# Fitting a nanobody to a pyrimidine/purine nucleoside phosphorylase

A lone arginine stands among the phenylalanines, asparagines and glutamates of a site built from strands and loops. The site belongs to the target, a pyrimidine/purine nucleoside phosphorylase from unclassified Nitrosomonadales, whose sequence here may represent one domain. All structures and binding effects described below came from prediction, and none was measured.

Target sequence: MSDRFDNVSVGKKANVFFDGKCVSHSVFFPDGTRKTVGVIMPGSQLTFNVGAPELMEITGGTCEVKIAGEPVFKIYAAGTSFKVAENSSFEIHAKDEVNYVCSFG

Starting nanobody (VHH): EVQLVESGGGLVEAGGSLRLSCVASGLTFSRYNMAWFRQVPGQEREFVSHINSRGGTTYYADSVKGRFTISRDNAKNAMYLQMNELKPDDTAVYYCAAYLGRDVTGDNEGLYSFWGQGTQVTVSS

The two are predicted to dock like this:
């Protein structure tokens, strides 16, 4: 995974979730599609409800994730990813800072 | 190429009604959350209403709640805004917008990947 995106526009206003426990910026590609680049703060245990399908790529740190309908939490470290189905949810636990890229659709 | 095309704007007397339409092409419409924003020249764009991709969840700005109804028809790739009891303060260019993402209120314009060209609504007193 490259450590940066080239030829993109960046939304100046941050997306802030859970009182600042998760913060991201939207990144817009030439074809108009959007990804988000974000961070989940240490000590966070967050549940995200998903609309369109998501690909969550962990780019830094390690987290534990439980996807709705699956029986257990699994560990995801930097360089790994997980998918969340349309209209589903996931719970993510970050002991330390976790960096990610989220793609939709 | 993704295109969002608004229609249905025009001149209407205060207390009247209009129905705006937004037709989308070049995307899988049923996966996109949709919204209406409006803008008076020289002012910031204002959130009006949002509808999630499946149509089950809607949000409205307080200024239009109870008067405006957002809806969508995924088979027709269309979103609508029924505007009742129109007031002069509703005069603006109305834009449709689309994004893929989580089910949220949708009032942050930075979420939206695609925007229409706008349709003028003018409410006369």
């Amino acid at each position: 995974m490259s450590d940066r995106f080239d030829n993109v526009s960046v939304g100046k206003k941050a997306n802030v979730f859970f009182d600042g426990k998760c913060v991201s910026h939207s990144v817009f590609f030439p074809d108009g599609t959007r990804k988000t680049v974000g961070v989940i703060m240490p000590g966070s245990q967050l549940t995200f409800n998903v609309g369109a399908p998501e690909l969550m790529e962990i780019t830094g740190g390690t987290c534990e994730v439980k996807i709705a309908g699956e029986p257990v939490f699994k560990i995801y470290a930097a360089g790994t990813s997980f998918k969340v189905a349309e209209n589903s949810s996931f719970e993510i636990h970050a002991k330390d800072e976790v960096n990610y890229v989220c793609s939709f659709g | 190429e993704v295109q969002l095309v608004e229609s249905g704007g025009g001149l209407v007397e205060a207390g009247g009604s209009l129905r705006l339409s937004c037709v989308a092409s070049g995307l899988t419409f049923s996966r996109y959350n949709m919204a209406w924003f409006r803008q008076v020249p020289g002012q910031e764009r204002e959130f009006v209403s949002h509808i999630n991709s499946r149509g089950g969840t809607t949000y409205y700005a307080d200024s239009v709640k109870g008067r405006f109804t957002i809806s969508r028809d995924n088979a027709k790739n269309a979103m609508y805004l029924q505007m009742n009891e129109l007031k002069p303060d509703d005069t603006a260019v109305y834009y449709c917008a689309a994004y893929l993402g989580r089910d949220v209120t949708g009032d942050n314009e930075g979420l939206y990947s695609f925007w229409g060209q706008g349709t003028q609504v003018t409410v006369s007193s």

Numbering runs sequentially along each chain and follows no antibody scheme. Every mutation was made in the binder, and each variant was compared with the baseline, the best design up to that point. The first baseline was the starting nanobody, which could not be placed on the target with confidence.

## The binder's CDR3 and CDR1 loops

L100M, in CDR3, made predicted binding stronger and became the baseline. The binder now had a credible pose, with Met100 packed against the target's Ala52, Phe104 and Gly105 and its backbone hydrogen-bonded to the target's Arg34. Methionine is unbranched and reaches farther than leucine, which may suit this nonpolar patch at the target's C terminus.

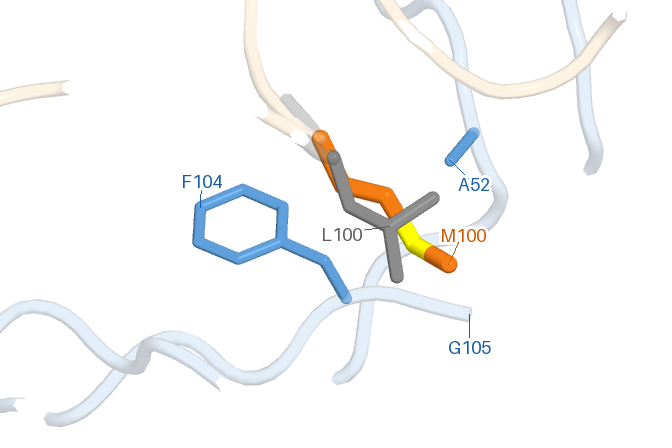
L100M beside the target's Ala52, Phe104 and Gly105, with the old side chain in gray, the new one in orange and target residues in blue. Throughout, dashed lines are the polar contacts of just the one model drawn; the discussion ignores those that don't recur across predictions.

The CDR3 pair V104F/N108A ranked lower. Val104 had rested on the target's Phe17, while Asn108 had packed on target Lys13 and hydrogen-bonded to Asn15 and the backbone of Lys13 and Ala14. The variant had no reliable pose. Alanine cannot replace an amide's hydrogen bonds, a plausible cost, but the two mutations were not tested separately.

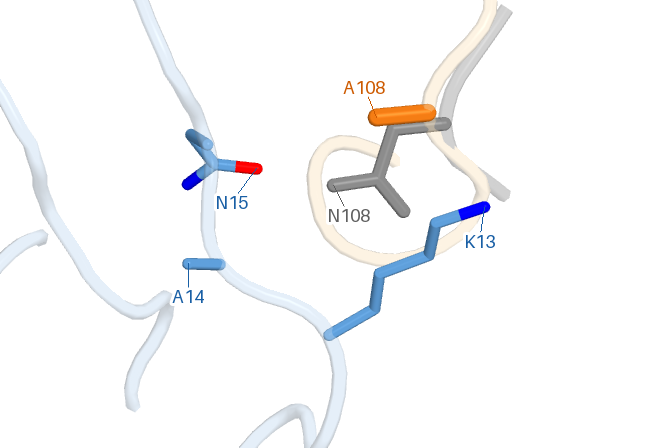
N108A with the target's Lys13, Ala14 and Asn15.

R31V, in CDR1, was computed to be unfavorable. Arg31 had lain against the target's Pro53 and formed a salt bridge with its Glu86, and with valine the binder's placement became uncertain. A short, uncharged side chain probably could not serve both the proline ring and the acid.

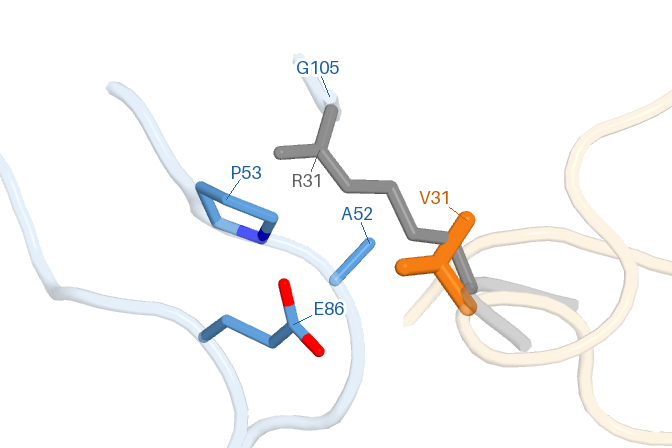
R31V near the target's Ala52, Pro53, Glu86 and Gly105.

## Around the target's Arg34

Y99F, in CDR3, was predicted to be harmless, with no real gain, and the baseline kept tyrosine. Either ring only grazed the target's Arg34, so the hydroxyl seemed to contribute little.

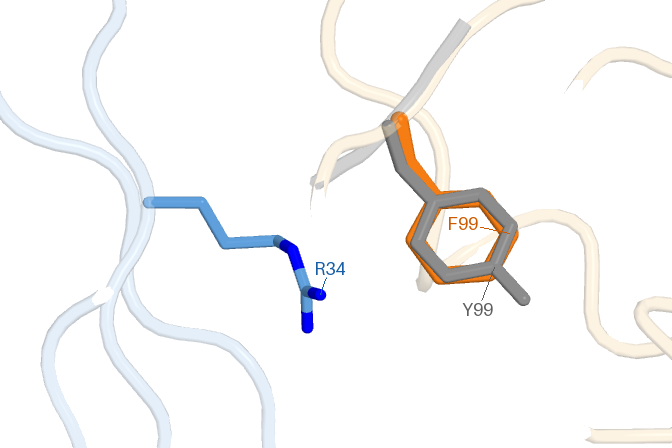
Y99F next to the target's Arg34.

With L111F, also in CDR3, predicted binding stayed about the same. Phenylalanine preserved leucine's packing on the target's Asn15 and its backbone hydrogen bond to Arg34, and also reached target Phe17. The added contact brought no clear benefit, and Leu111 stayed.

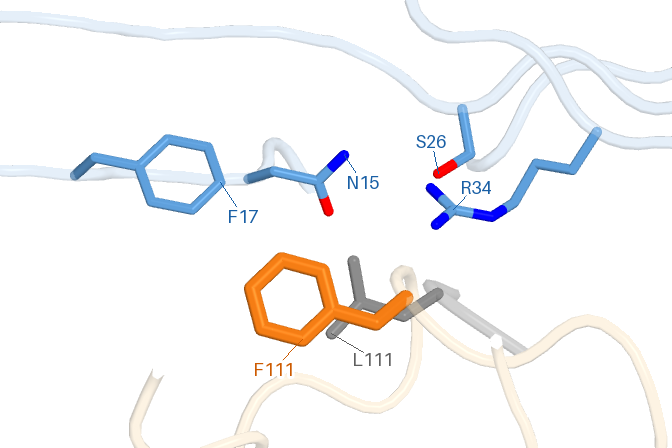
L111F among the target's Asn15, Phe17, Ser26 and Arg34.

Predicted binding was much weaker with M100S. Methionine had anchored its backbone to the target's Arg34 and covered Ala52, Phe104 and Gly105, whereas the serine variant lacked a dependable pose. Serine is small and polar, and likely left that patch unfilled.

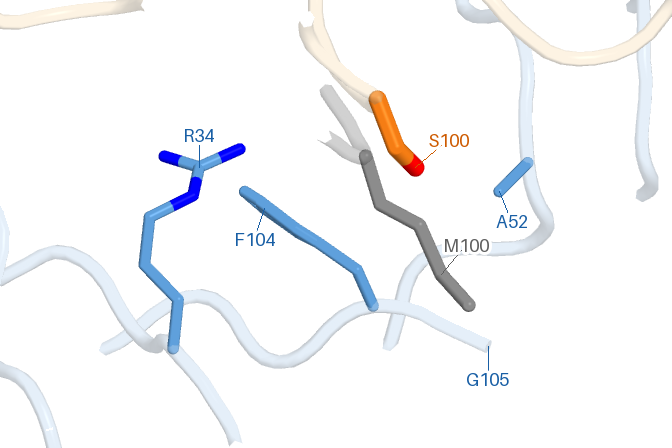
M100S with the target's Arg34, Ala52, Phe104 and Gly105.

One position along, G101F ranked far lower. Gly101 had sat in faint contact with the target's Arg34, Gly51, Ala52 and Phe104, and the variant could not be positioned convincingly. Light contact need not mean spare room: a ring may have crowded these neighbors, or the loop may need a backbone shape that glycine adopts easily.

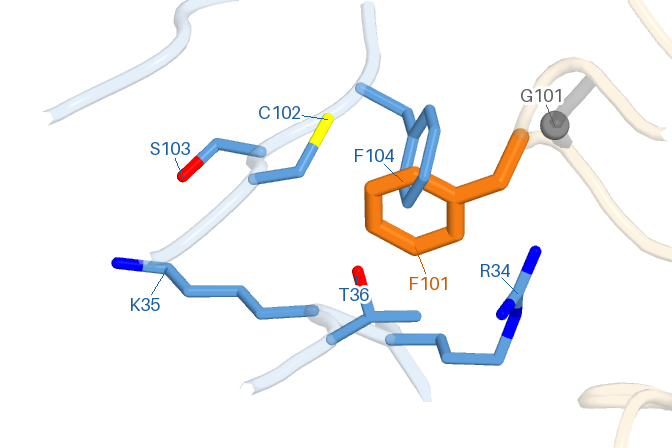
G101F laid onto the earlier design's pose, with the target's Arg34, Lys35, Thr36, Cys102, Ser103 and Phe104.

Y99R was predicted to be harmful. Tyr99 had only brushed the target's Arg34, yet arginine left the pose in doubt, which so light a contact does not explain. Because phenylalanine was tolerated, the ring may support the binder's own loop, or a positive charge may be unwelcome near the target's arginine.

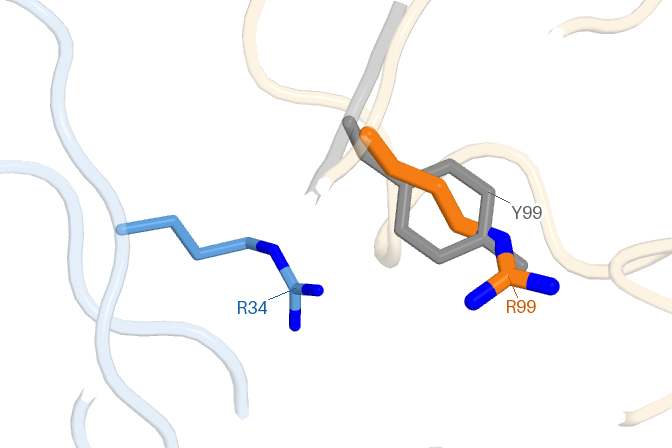
Y99R beside the target's Arg34.

## The target's Phe17 and Glu54

V104L, in CDR3, was computed to be favorable and was carried forward. Like valine, leucine packed on the target's Phe17, and its extra reach may have improved the fit. Elsewhere, binder Arg31 gained packing on target Ala52, while backbone hydrogen bonds from binder Asp103 to target Asn49 and from binder Gly110 to target Ser26 disappeared. These mixed changes gave no single explanation.

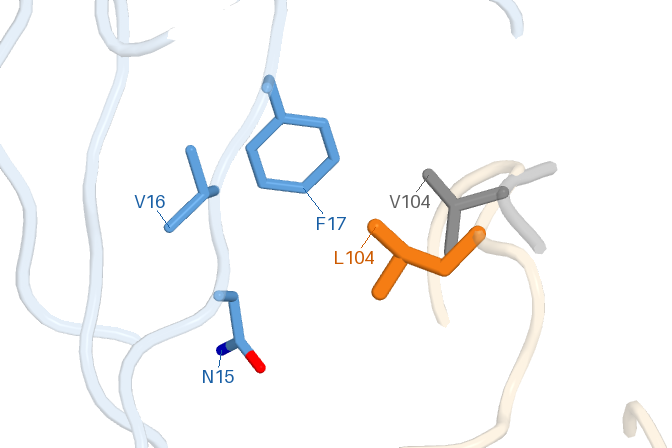
V104L against the target's Asn15, Val16 and Phe17.

R102N, in the same loop, weakened predicted binding. Arg102 had packed along the target's Phe17, Phe48 and Glu54 and formed a salt bridge with that glutamate. Asparagine only skimmed these residues, Asn49 and Phe104, and binder Arg31 lost its contact with target Ala52. The short, neutral amide apparently offered too little reach for the rings and no charge for the acid.

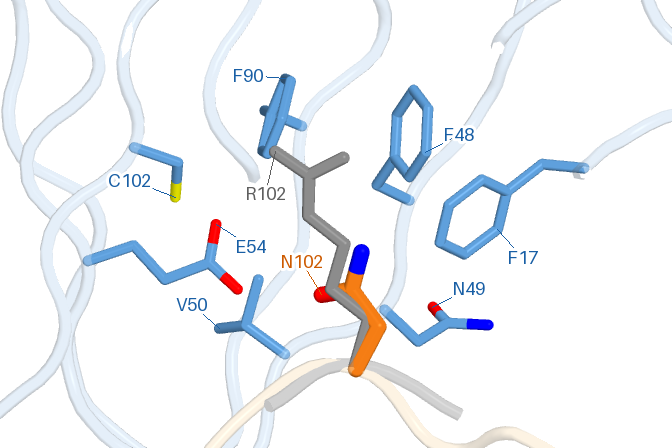
R102N with the target's Phe17, Phe48, Asn49, Val50, Glu54, Phe90 and Cys102.

## CDR2, CDR3 and the target's loops

S53N/G110N ranked higher, and both mutations entered the baseline. In CDR2, Ser53 had hardly met the target's Gly51, but Asn53 packed on it and hydrogen-bonded to target Asn87. In CDR3, Gly110 had been in slight contact with the target's Gly11, Ser26 and Phe28, whereas Asn110 packed on Gly11 and restored the backbone hydrogen bond to Ser26. Both seemed to close small gaps, though their shares of the gain were unknown.

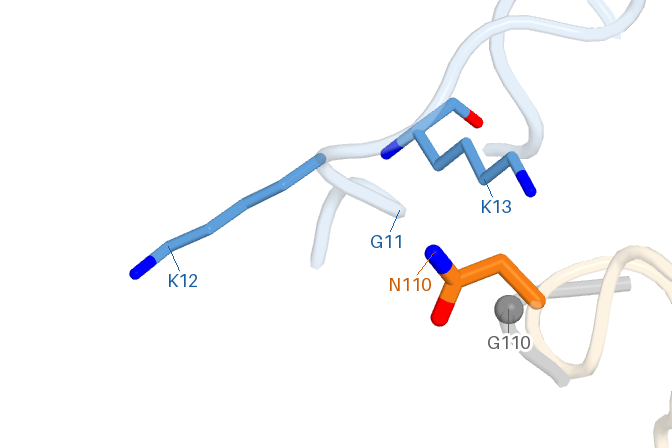
G110N near the target's Gly11, Lys12 and Lys13.

M100G was computed to be strongly unfavorable. Removing the side chain that covered the target's Ala52, Phe104 and Gly105 left no trustworthy pose. Glycine could in principle still make the backbone hydrogen bond to target Arg34, so this result, like the serine one, suggested a need for nonpolar bulk.

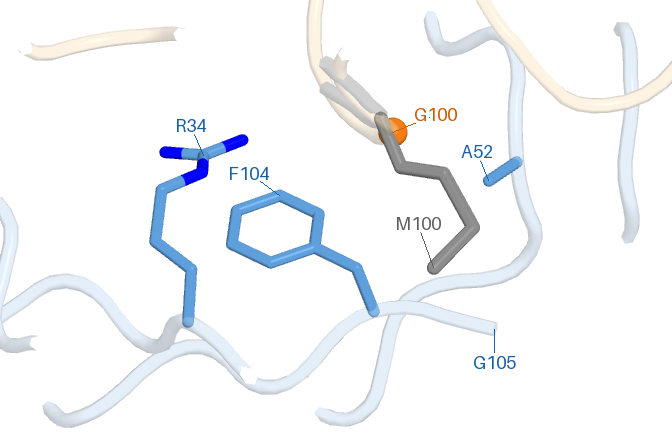
M100G with the target's Arg34, Ala52, Phe104 and Gly105.

Predicted binding was weaker for S30R/R54Y. In CDR1, Arg30 turned serine's marginal contact with the target's Glu86 into a salt bridge. In CDR2, Tyr54 kept arginine's packing on target Asn87 but lost its hydrogen bonds to that residue and to the backbone of Val50. Those losses may have outweighed the new charge pair, although neither mutation was tried alone.

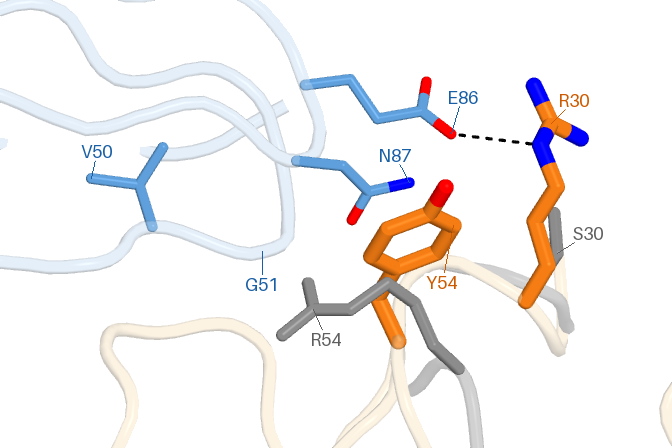
R54Y and S30R near the target's Val50, Gly51, Glu86 and Asn87.

N53F/N110S was predicted to be very harmful. Phe53 packed on the target's Val50, Gly51 and Asn87 but gave up asparagine's hydrogen bond to Asn87. Ser110 kept the contacts with target Gly11 and Ser26, and binder Met100 slipped off target Gly105. The changes pointed toward the bulky ring at 53, without proving it responsible.

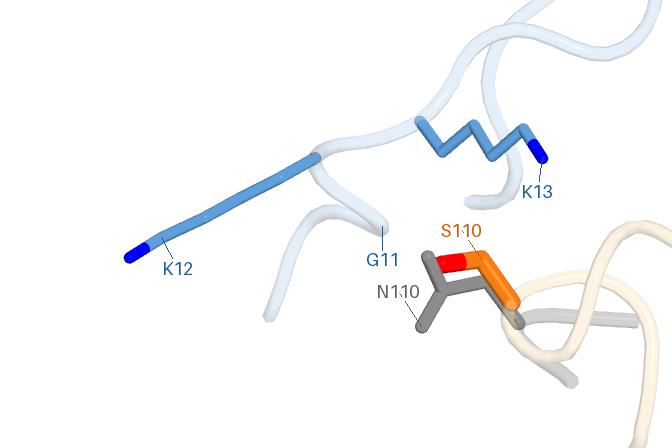
N110S beside the target's Gly11, Lys12 and Lys13.

The CDR3 combination G101Y/N108H ranked much lower. It replaced the glycine lying close to the target's Arg34, Gly51, Ala52 and Phe104, along with the asparagine bonded to target Lys13, Ala14 and Asn15. No pose could be assigned with assurance. Tyrosine may have met the same difficulty as phenylalanine at 101, leaving the effect of histidine unresolved.

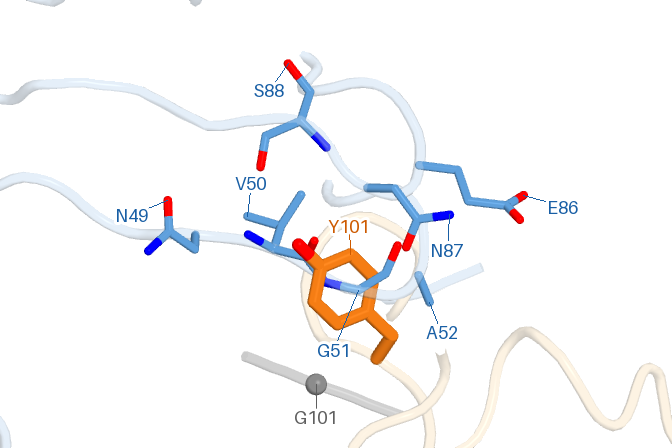
G101Y laid onto the earlier design's pose, with the target's Asn49, Val50, Gly51, Ala52, Glu86, Asn87 and Ser88.

## CDR3 across the target's aromatic side chains

M100L, a return to the starting residue, was computed to be unfavorable. In this background leucine held a pose, keeping the backbone hydrogen bond to the target's Arg34 and the packing on Ala52 and Phe104. It no longer packed on target Gly105, however, and binder Asn53 lost its packing on target Gly51. Leucine seemed to supply enough bulk to avoid the large predicted penalties of serine and glycine, but less reach than methionine.

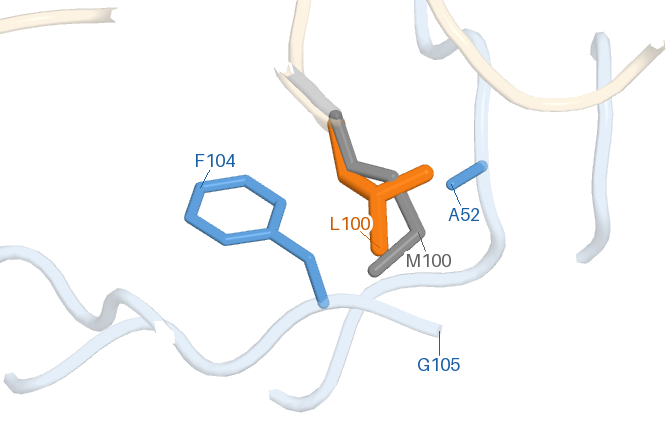
M100L against the target's Ala52, Phe104 and Gly105.

R102M ranked lower. Methionine kept arginine's packing on the target's Phe17 and Phe48 and added Phe18, but lost the packing and salt bridge with Glu54. Binder Asn110 gained a hydrogen bond to the target's Lys13 backbone, and binder Leu111 gained packing on target Asn15. Together with the asparagine result, this suggested that the charge mattered and that nonpolar length could not replace it.

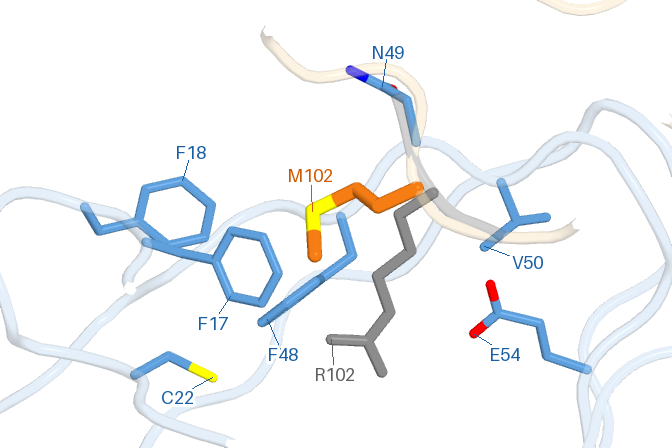
R102M among the target's Phe17, Phe18, Cys22, Phe48, Asn49, Val50 and Glu54.

L104Y was predicted to be helpful and became the baseline. Leucine had packed only on the target's Phe17, while tyrosine spread across Asn15, Val16 and Phe17 and hydrogen-bonded to the Val16 backbone. Binder Asp103 and Leu111 also gained packing on target Asn49 and Asn15, respectively. A ring with a polar tip probably suited a strand offering both an aromatic neighbor and accessible backbone. The earlier V104F/N108A result was therefore poor evidence against rings here, since that variant also lacked Asn108.

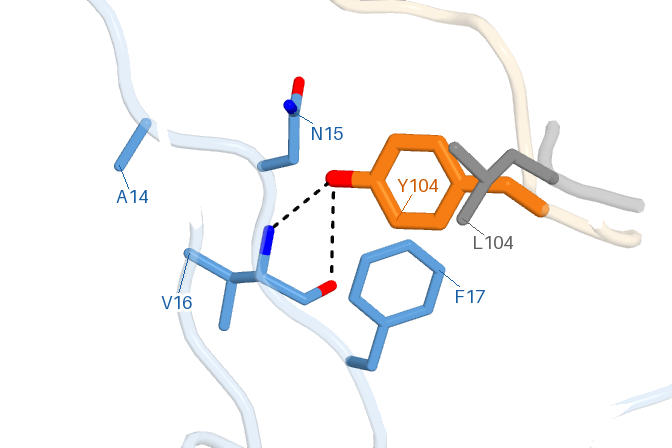
L104Y along the target's Ala14, Asn15, Val16 and Phe17.

## What the target wants from a binder

The best design carried S53N/L100M/V104Y/G110N relative to the start. It ranked far higher than the starting nanobody, and its interface was predicted with confidence.

Final sequence: EVQLVESGGGLVEAGGSLRLSCVASGLTFSRYNMAWFRQVPGQEREFVSHINNRGGTTYYADSVKGRFTISRDNAKNAMYLQMNELKPDDTAVYYCAAYMGRDYTGDNENLYSFWGQGTQVTVSS

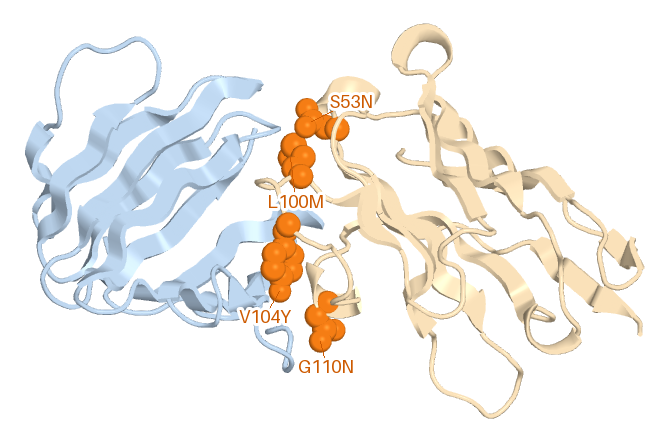
The final complex, with the target in pale blue, the binder in pale orange and side chains that differ from the start as orange spheres.

In CDR3, the predictions favored a long, flexible nonpolar side chain at binder position 100, with methionine covering the target's Ala52, Phe104 and Gly105. They favored glycine at 101, arginine at 102 to span the target's phenylalanines and pair with Glu54, and tyrosine at 104 along target Asn15 to Phe17. Backbone hydrogen bonds from binder Met100 and Leu111 to target Arg34, and from binder Asp103 to target Asn49, completed this core.

Around it, the predictions favored polar partners: binder Arg31 for target Glu86, binder Asn53 and Arg54 for target Asn87, and binder Asn108 for target Lys13 to Asn15, with Asn110 resting on target Gly11. The evidence for positions 53, 54, 108 and 110 came only from paired mutations. Phenylalanine was tolerated at 99 and 111.

The changes to avoid, by these predictions, were small residues at binder position 100, rings at 101, arginine at 99 and loss of the positive charge at 31 or 102. Added contacts generally did not pay when a variant also gave up a salt bridge or side-chain hydrogen bond.